The target is a TetR-like C-terminal domain-containing protein from Phyllobacteriaceae.

Target sequence: MTAVAEQAMSRLTEAVSAELKTTGDADPIAGLRAIGQGYLNWALANPTHFQVISSRTLIDFHGSEKLVAENEAIRLIMEKLIDDARRRGLLRHGIEIEDLIFSSRAFIYGVARMWIDGHFLEWRIERPAAQAMSAALDMFILSIGAEVAQ

Starting nanobody, numbered sequentially rather than by an antibody scheme: QVQLQESGGGLVQAGGSLRLSCAASEHSEAIRVSGWFRQAPGKEREFVAAIDSYSGSTYYADSVKGRFTISRDNAKRTQYLQMSSLKPEDTAVYYCAAALLPVTDFEESDYNYWGQGTQVTVSS

The two are predicted to dock like this:
């Protein structure tokens, strides 16, 4: 199980990296979105990997140096992007870095989990899954951004 | 965040050898790719070598293949660039760099952390 989980995490980091490359370095909010989109792309393409890595009764996550390292790499990238967005005034006031990292992780996990567990139909989400997931991510990204004067 | 510090630079005669070290601080376990770049006076900074911590795969610029070897020691949180058969053209400031995600093209923009640089001078 651990070897499958390590493969799953490796494919996740590849998907995140691919999305980050499409945004370049100019916009840290776009970078945060890219991490979320990479996660969703990965979950859509690898539902079994999502299920294995998400179950802590099936794997000892903290017993794998690779799993811990790759998870920490994503967290550090989020930290850098959030710090950059704050310095540029792109974030809503009153957002703590740790809270935003946690909220982002919880949100994107919940979206993927709902799809994998077949919850979309229960909430009348009949659009293609990739489209619905991207739309949910867009709404989350809008919610953390600085308000624009009318 | 990761901090990187190079050491081991200096003056060496052509044909000689030198080993550069790059020590990494806290969070270094998250580093996926360790690399070296160099910048000669009046030139753009260029890729030298990289090692992927996950696969162990190594990559080299054509100009240094067969002469330079990159390696790492995870217990010491240090990576090394062993340089052999040095040429005056290898004279440059050498920078260690670290990326948190896999890199494919070894572009400078893929690297999240950089050291201050160490001078290598190869005399004829």
């Amino acid at each position: 199980m651990t070897a499958v989980a390590e493969q799953a995490m490796s494919r996740l980091t590849e998907a995140v990296s691919a999305e980050l490359k499409t945004t370049g370095d100019a916009d840290p909010i776009a970078g945060l979105r890219a991490i979320g989109q990479g996660y969703l792309n990965w979950a859509l393409a690898n539902p079994t990997h999502f299920q294995v890595i998400s179950s802590r009764t099936l794997i000892d996550f903290h017993g794998s140096e690779k799993l811990v390292a790759e998870n920490e790499a994503i967290r550090l990238i989020m930290e850098k992007l959030i710090d950059d967005a704050r310095r540029r005034g792109l974030l809503r006031h009153g957002i703590e870095i740790e809270d935003l990292i946690f909220s982002s992780r919880a949100f994107i996990y919940g979206v993927a989990r709902m799809w994998i567990d077949g919850h979309f139909l229960e909430w009348r989400i009949e659009r293609p899954a990739a489209q619905a997931m991207s739309a949910a991510l867009d709404m989350f990204i809008l919610s953390i951004g600085a308000e624009v004067a009318q | 965040q990761v901090q990187l510090q190079e050491s081991g630079g200096g003056l060496v005669q052509a044909g000689g050898s030198l080993r550069l070290s790059c020590a990494a601080s806290e969070h270094s376990e998250a580093i996926r790719v360790s690399g070296w770049f160099r910048q000669a006076p009046g030139k753009e900074r260029e890729f030298v070598a990289a090692i992927d911590s996950y696969s162990g795969s190594t990559y080299y610029a054509d100009s240094v293949k067969g002469r330079f070897t990159i390696s790492r020691d995870n217990a010491k949180r240090t990576q090394y660039l062993q340089m052999s058969s040095l040429k005056p053209e290898d004279t440059a400031v050498y920078y260690c760099a670290a990326a948190l995600l896999p890199v494919t093209d070894f572009e400078e923009s893929d690297y999240n952390y950089w050291g201050q640089g160490t001078q290598v001078t190869v005399s004829s």

None of these binders has been made or assayed; all structures and effects on binding are predictions.

The first candidate carries E29Y in CDR1, where the binder's Glu29 only grazes target Ala69. Computed binding goes up, and the candidate becomes the incumbent, the design on which further edits are made. Tyr29 lies against target Val68, Ala69 and Glu72, and binder Pro102 gains contact with target Thr13. The ring probably covers this partly nonpolar helix surface better than a carboxylate does.

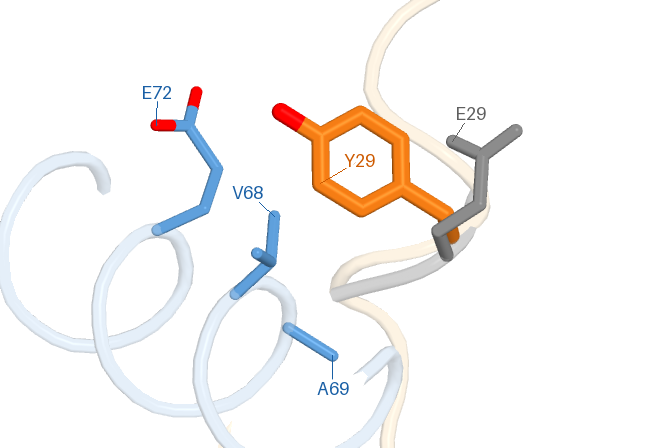
E29Y beside target Val68, Ala69 and Glu72, with the old side chain gray, the new one orange and target residues blue. Here and below, any dashes link polar atoms that lie close in one sampled model; the description keeps to bonds found in a majority of the models.

The next candidate combines Y29D, T104A and D110G. In the incumbent, Tyr29 covers the patch just described, Thr104 skims target Lys21, and Asp110 forms a salt bridge with that lysine. Predicted binding is greatly reduced. Asp29 hardly reaches target Ala69, Ala104 remains marginal and Gly110 has no stable partner, although binder Leu101 picks up target Thr13. Losing both the ring and the salt bridge is the likely cause, but their shares cannot be separated.

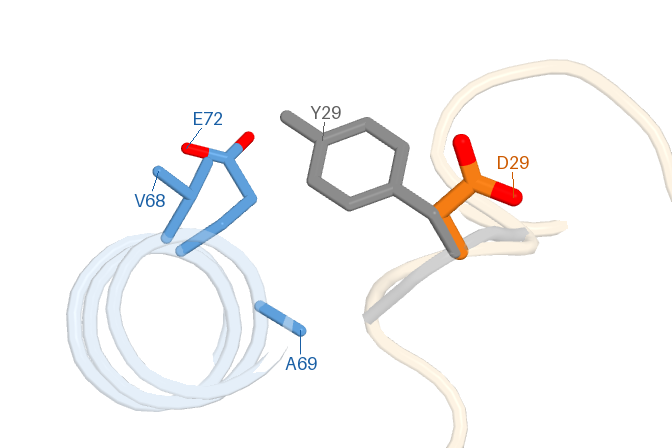
Y29D with target Val68, Ala69 and Glu72.

H27R replaces a CDR1 histidine that hydrogen-bonds to target Glu72 and rests on Leu76. The edit is predicted to be advantageous and is carried forward. Arg27 keeps the leucine contact and forms salt bridges with target Glu72 and Glu79. Pairing a long, positive side chain with both acids apparently outweighs the nearby like charge of target Arg75.

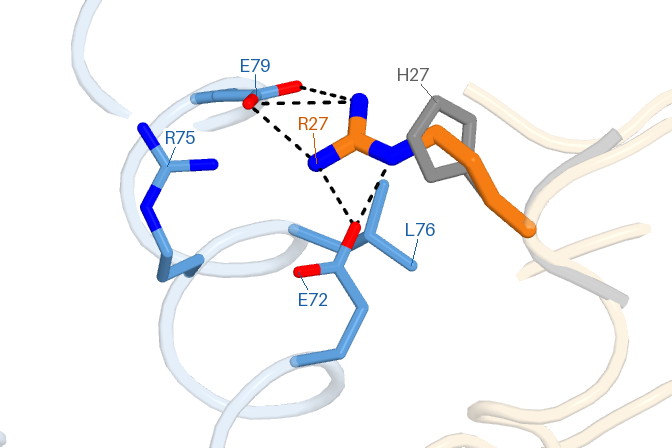
H27R with target Glu72, Arg75, Leu76 and Glu79.

In CDR3, L101F enlarges a leucine that contacts target Ser17 and Ile77. Predicted binding is essentially unchanged, so the incumbent keeps Leu101. Phe101 additionally reaches target Thr13 and Leu20, but binder Pro102 loses its own contact with Thr13, and binder Tyr54 shifts its hydrogen bond from the target backbone at Glu6 to that at Lys66. The gains and losses may offset one another.

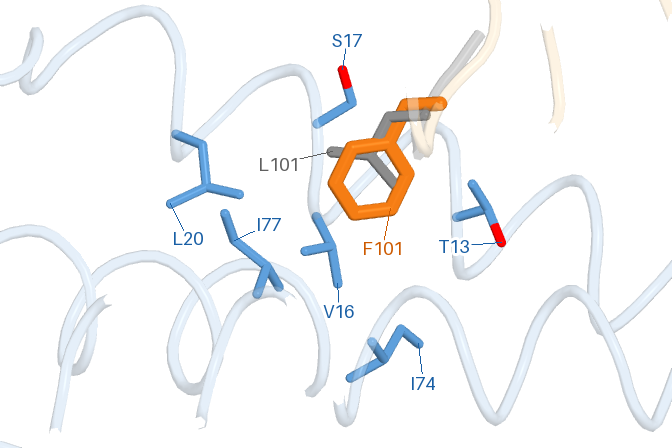
L101F among target Thr13, Ser17, Leu20 and Ile77.

Y29V, P102D and Y113G together alter the ring lying on target Val68, Ala69 and Glu72, the proline against target Thr13, and the tyrosine against target Lys80. Computed binding goes down sharply. The candidate cannot be placed reliably on the target, so its contacts are unknown. Stripping packing surface from CDR1 and CDR3 at once is a plausible cause.

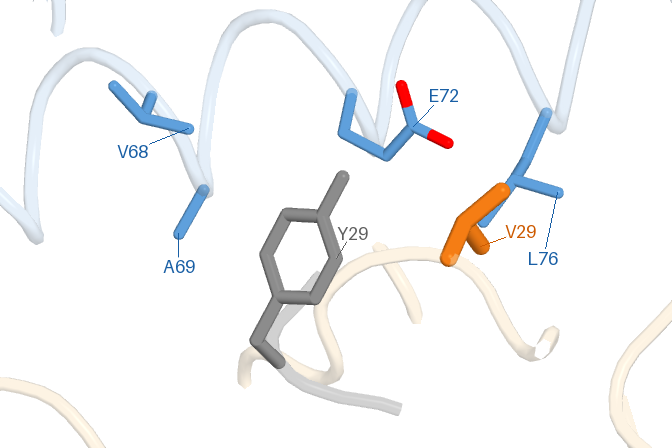
Y29V laid onto the incumbent's pose, near target Val68, Ala69, Glu72 and Leu76.

Y111F removes the hydroxyl from a CDR3 tyrosine that has no persistent contact with the target. The edit is predicted to be tolerated, with no clear gain, and is not retained. Phe111 is likewise unengaged, which probably explains the result. Binder Tyr54 loses its hydrogen bond to the backbone of target Glu6 at no evident cost.

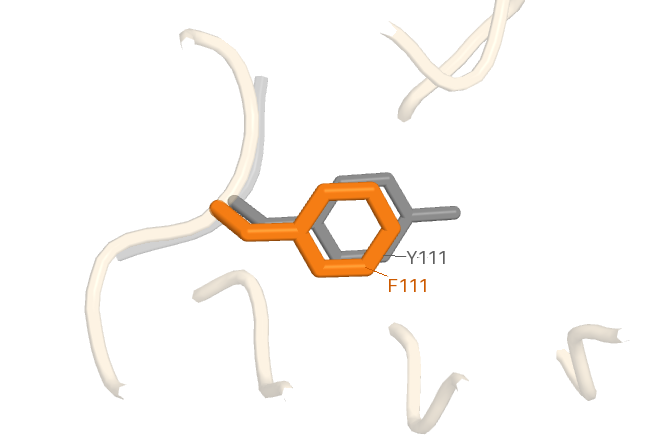
Y111F, with no target residue near enough to be drawn.

L101T puts a smaller, polar residue in place of the leucine touching target Ser17 and Ile77. Predicted binding is reduced. Thr101 keeps only the serine contact, which suggests that this position needs enough nonpolar bulk to reach Ile77 on the other target helix.

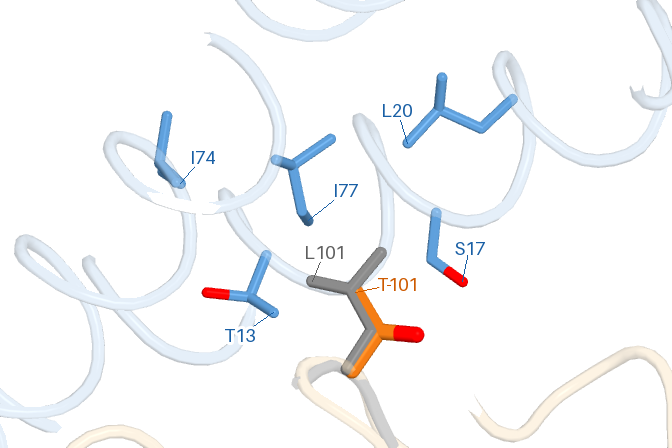
L101T with target Thr13, Ser17, Leu20 and Ile77.

Another candidate joins Y54F, L101F and N112H. Tyr54, in CDR2, hydrogen-bonds to the backbone of target Glu6 and leans on Lys66 and Glu70. In CDR3, Leu101 touches target Ser17 and Ile77, while Asn112 just brushes target Lys80. Predicted binding is improved, and all three edits enter the incumbent.

Phe54 gives up the hydrogen bond but sits against target Lys66, Ala69 and Glu70. Phe101 again adds target Thr13 and Leu20 as binder Pro102 leaves Thr13. His112 meets target Ile77 and makes a backbone hydrogen bond with target Lys80. Since L101F alone is neutral, the gain probably involves one or both of the other edits, possibly in concert with it.

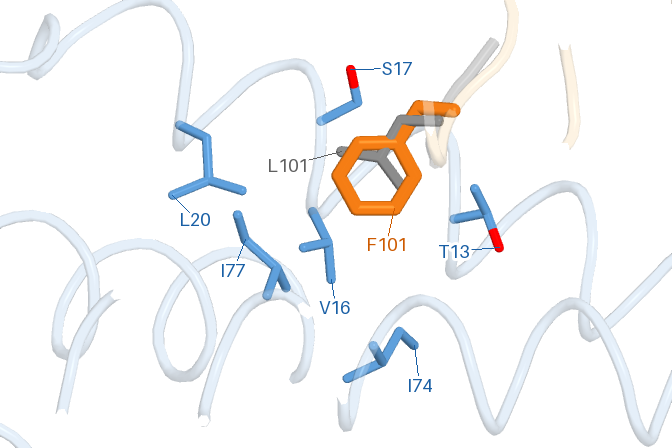
L101F in the combined candidate, with target Thr13, Ser17, Leu20 and Ile77.

Y113I exchanges the CDR3 ring resting on target Lys80 for a branched aliphatic side chain. This edit is predicted to be severely damaging. Ile113 finds no lasting contact, and the binder's framework residue Gln1 loses its packing against Lys80 and its hydrogen bonds to target Glu79 and the Leu76 backbone. Binder Val2 newly touches target Leu76. The tyrosine thus appears both to cover the lysine and to support the position of the binder's N-terminus.

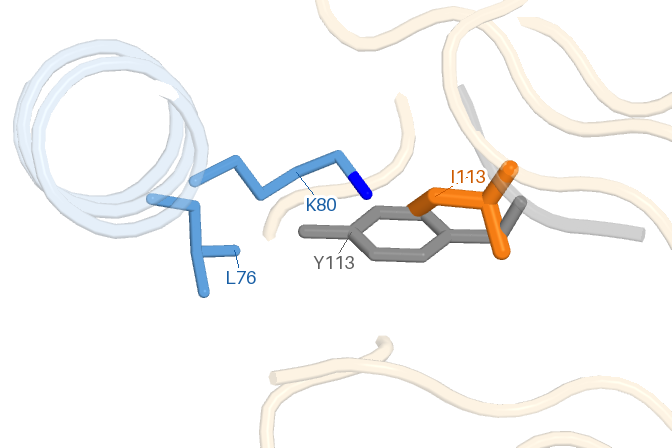
Y113I beside target Leu76 and Lys80.

F101H changes the ring that spans target Thr13, Ser17, Leu20 and Ile77. Computed binding drops steeply. Of those partners, His101 retains only Ser17. A smaller, polar imidazole seems poorly suited to the largely hydrophobic surface between the target helices.

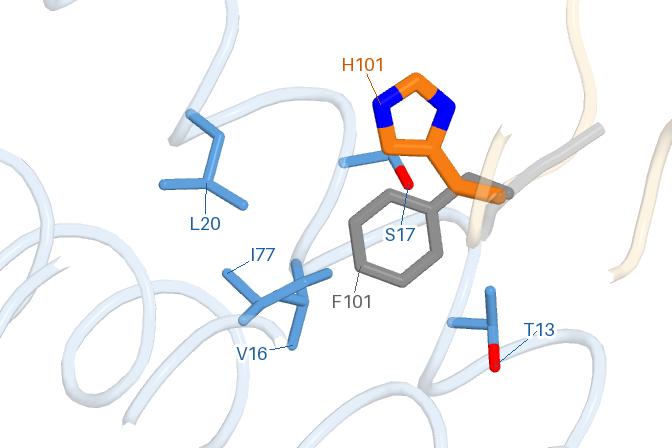
F101H with target Thr13, Ser17, Leu20 and Ile77.

Y29F takes the hydroxyl off the tyrosine covering target Val68, Ala69 and Glu72. Predicted binding stays about level, and Tyr29 remains in the incumbent. Phe29 touches the same residues, so the ring, rather than the hydroxyl, is probably what matters here.

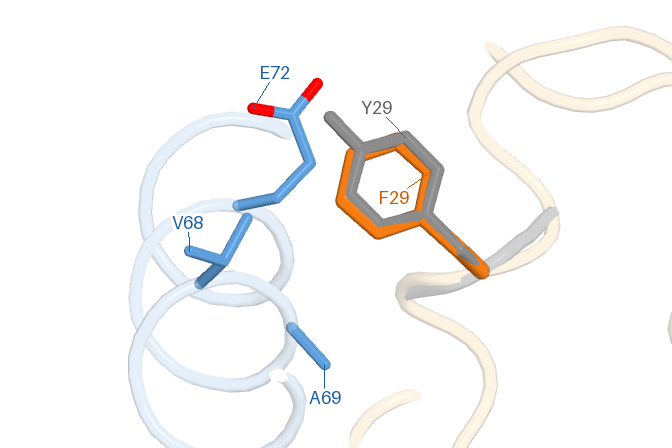
Y29F with target Val68, Ala69 and Glu72.

R27L substitutes a nonpolar residue for the arginine that bridges target Glu72 and Glu79 and lies along Leu76. Computed binding goes down. Leu27 makes only glancing contact with Glu72 and Leu76, and binder Ala30 comes away from target Ala73. Relieving any repulsion from target Arg75 seemingly does not repay the lost salt bridges.

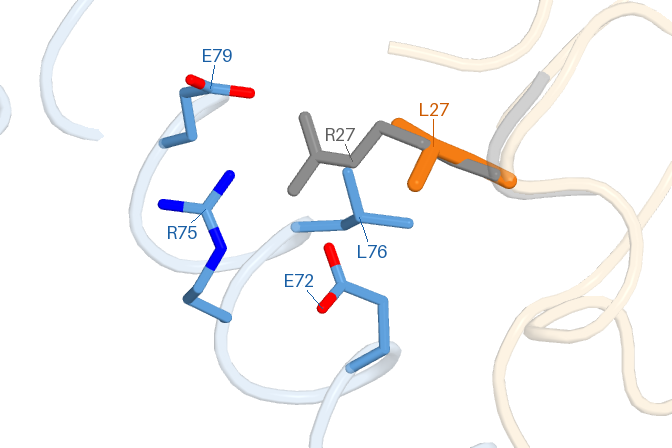
R27L with target Glu72, Arg75, Leu76 and Glu79.

R27D reverses the charge paired with those same target glutamates. The edit is predicted to be damaging. Asp27 scarcely reaches target Leu76 and forms no salt bridge with target Arg75, while binder Ala30 again loses target Ala73. A short acid is probably mismatched here in both reach and charge.

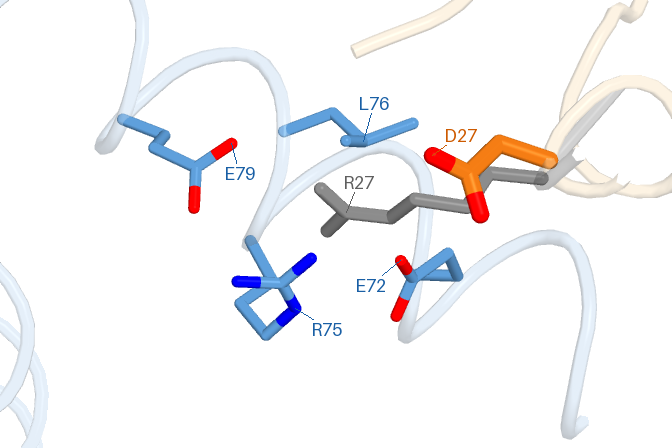
R27D with target Glu72, Arg75, Leu76 and Glu79.

R27Y places an aromatic ring where the arginine meets target Glu72, Leu76 and Glu79. Predicted binding is reduced, and the incumbent keeps Arg27. Tyr27 rests against Glu72 and Leu76 but cannot form salt bridges. Binder Ala30 loses target Ala73, although binder Phe101 gains target Val16 and Ile74. Packing alone appears not to replace charge pairing at this position.

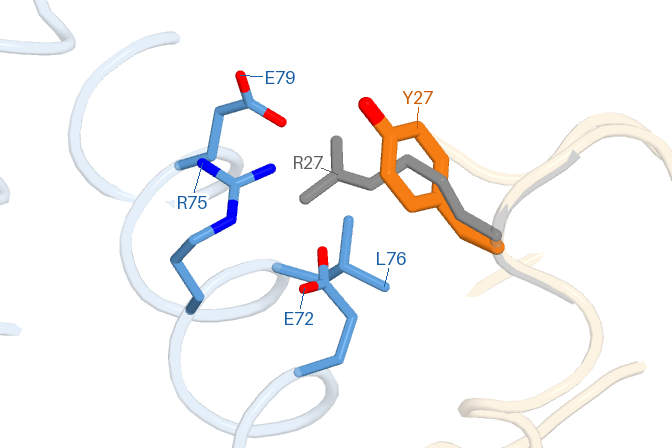
R27Y with target Glu72, Arg75, Leu76 and Glu79.

F101Y adds a hydroxyl to the ring set among target Thr13, Ser17, Leu20 and Ile77. Computed binding falls. Tyr101 loses Leu20 and keeps the other contacts. Its polar tip is likely hard to accommodate on this hydrophobic surface, in line with the threonine and histidine results.

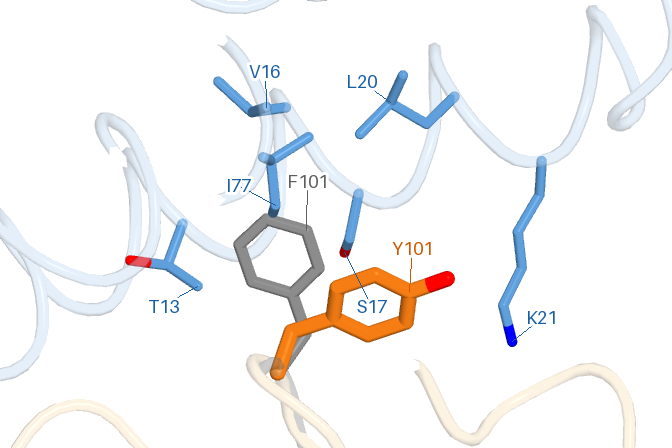
F101Y with target Thr13, Ser17, Leu20, Lys21 and Ile77.

F101P replaces the same phenylalanine, with its contacts on both target helices, by proline. Predicted binding is much reduced. No dependable bound arrangement emerges, so contacts cannot explain the result. Proline removes most of the side chain's reach and may also distort the CDR3 backbone.

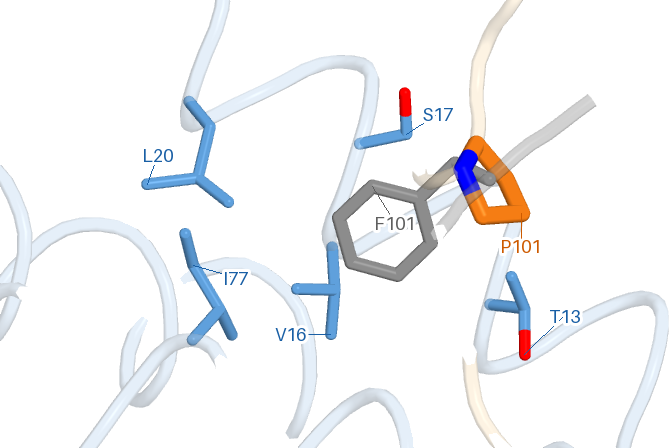
F101P laid onto the incumbent's pose, near target Thr13, Ser17, Leu20 and Ile77.

Y29K, A30T and Y113G are applied together. Tyr29 covers target Val68, Ala69 and Glu72, Ala30 fits against target Glu72 and Ala73, and Tyr113 rests on target Lys80. The combination is predicted to be highly damaging, and the incumbent stands. The candidate's placement is too uncertain to assign contacts. Losing both rings is a reasonable explanation, although no edit is isolated and the effect of Thr30 is unknown.

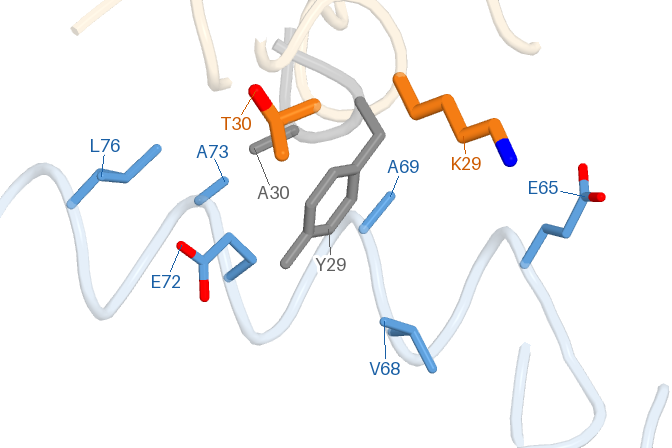
A30T and Y29K with target Val68, Ala69, Glu72 and Ala73.

The best design overall carries H27R, E29Y, Y54F, L101F and N112H. Its predicted binding is greatly improved over the starting nanobody, and its interface is modelled with confidence.

Final sequence: QVQLQESGGGLVQAGGSLRLSCAASERSYAIRVSGWFRQAPGKEREFVAAIDSFSGSTYYADSVKGRFTISRDNAKRTQYLQMSSLKPEDTAVYYCAAALFPVTDFEESDYHYWGQGTQVTVSS

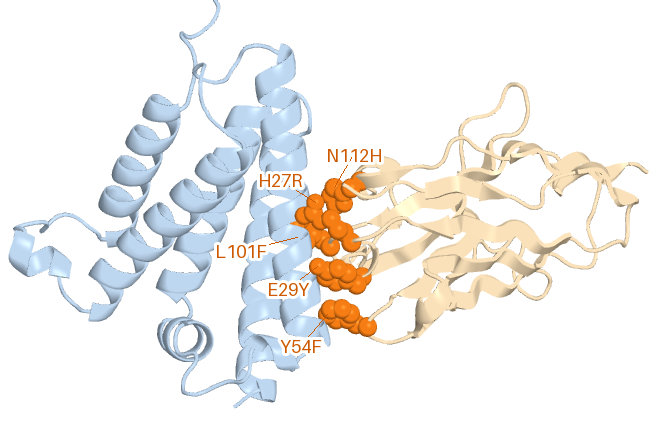
The final complex, with the target pale blue, the binder pale orange and side chains that differ from the start as orange spheres.

The predictions favor a binder that covers the target's helices with nonpolar and aromatic side chains and pairs with the charges beside them. In CDR1, they favor arginine at position 27 for target Glu72 and Glu79, and tyrosine or phenylalanine at 29 for the patch around target Val68 and Ala69. In CDR3, they favor phenylalanine or leucine at 101, reaching from target Ser17 to Ile77, and tyrosine at 113 against target Lys80, where binder Gln1 also sits.

Binder Ala30 and Leu100 supply further packing and Asp110 pairs with target Lys21, although none is varied alone. Binder Phe54 and His112 are supported only as part of a combination. The predictions argue against leucine, tyrosine or an acid at 27, an acid at 29, polar residues or proline at 101, and removal of the ring at 113.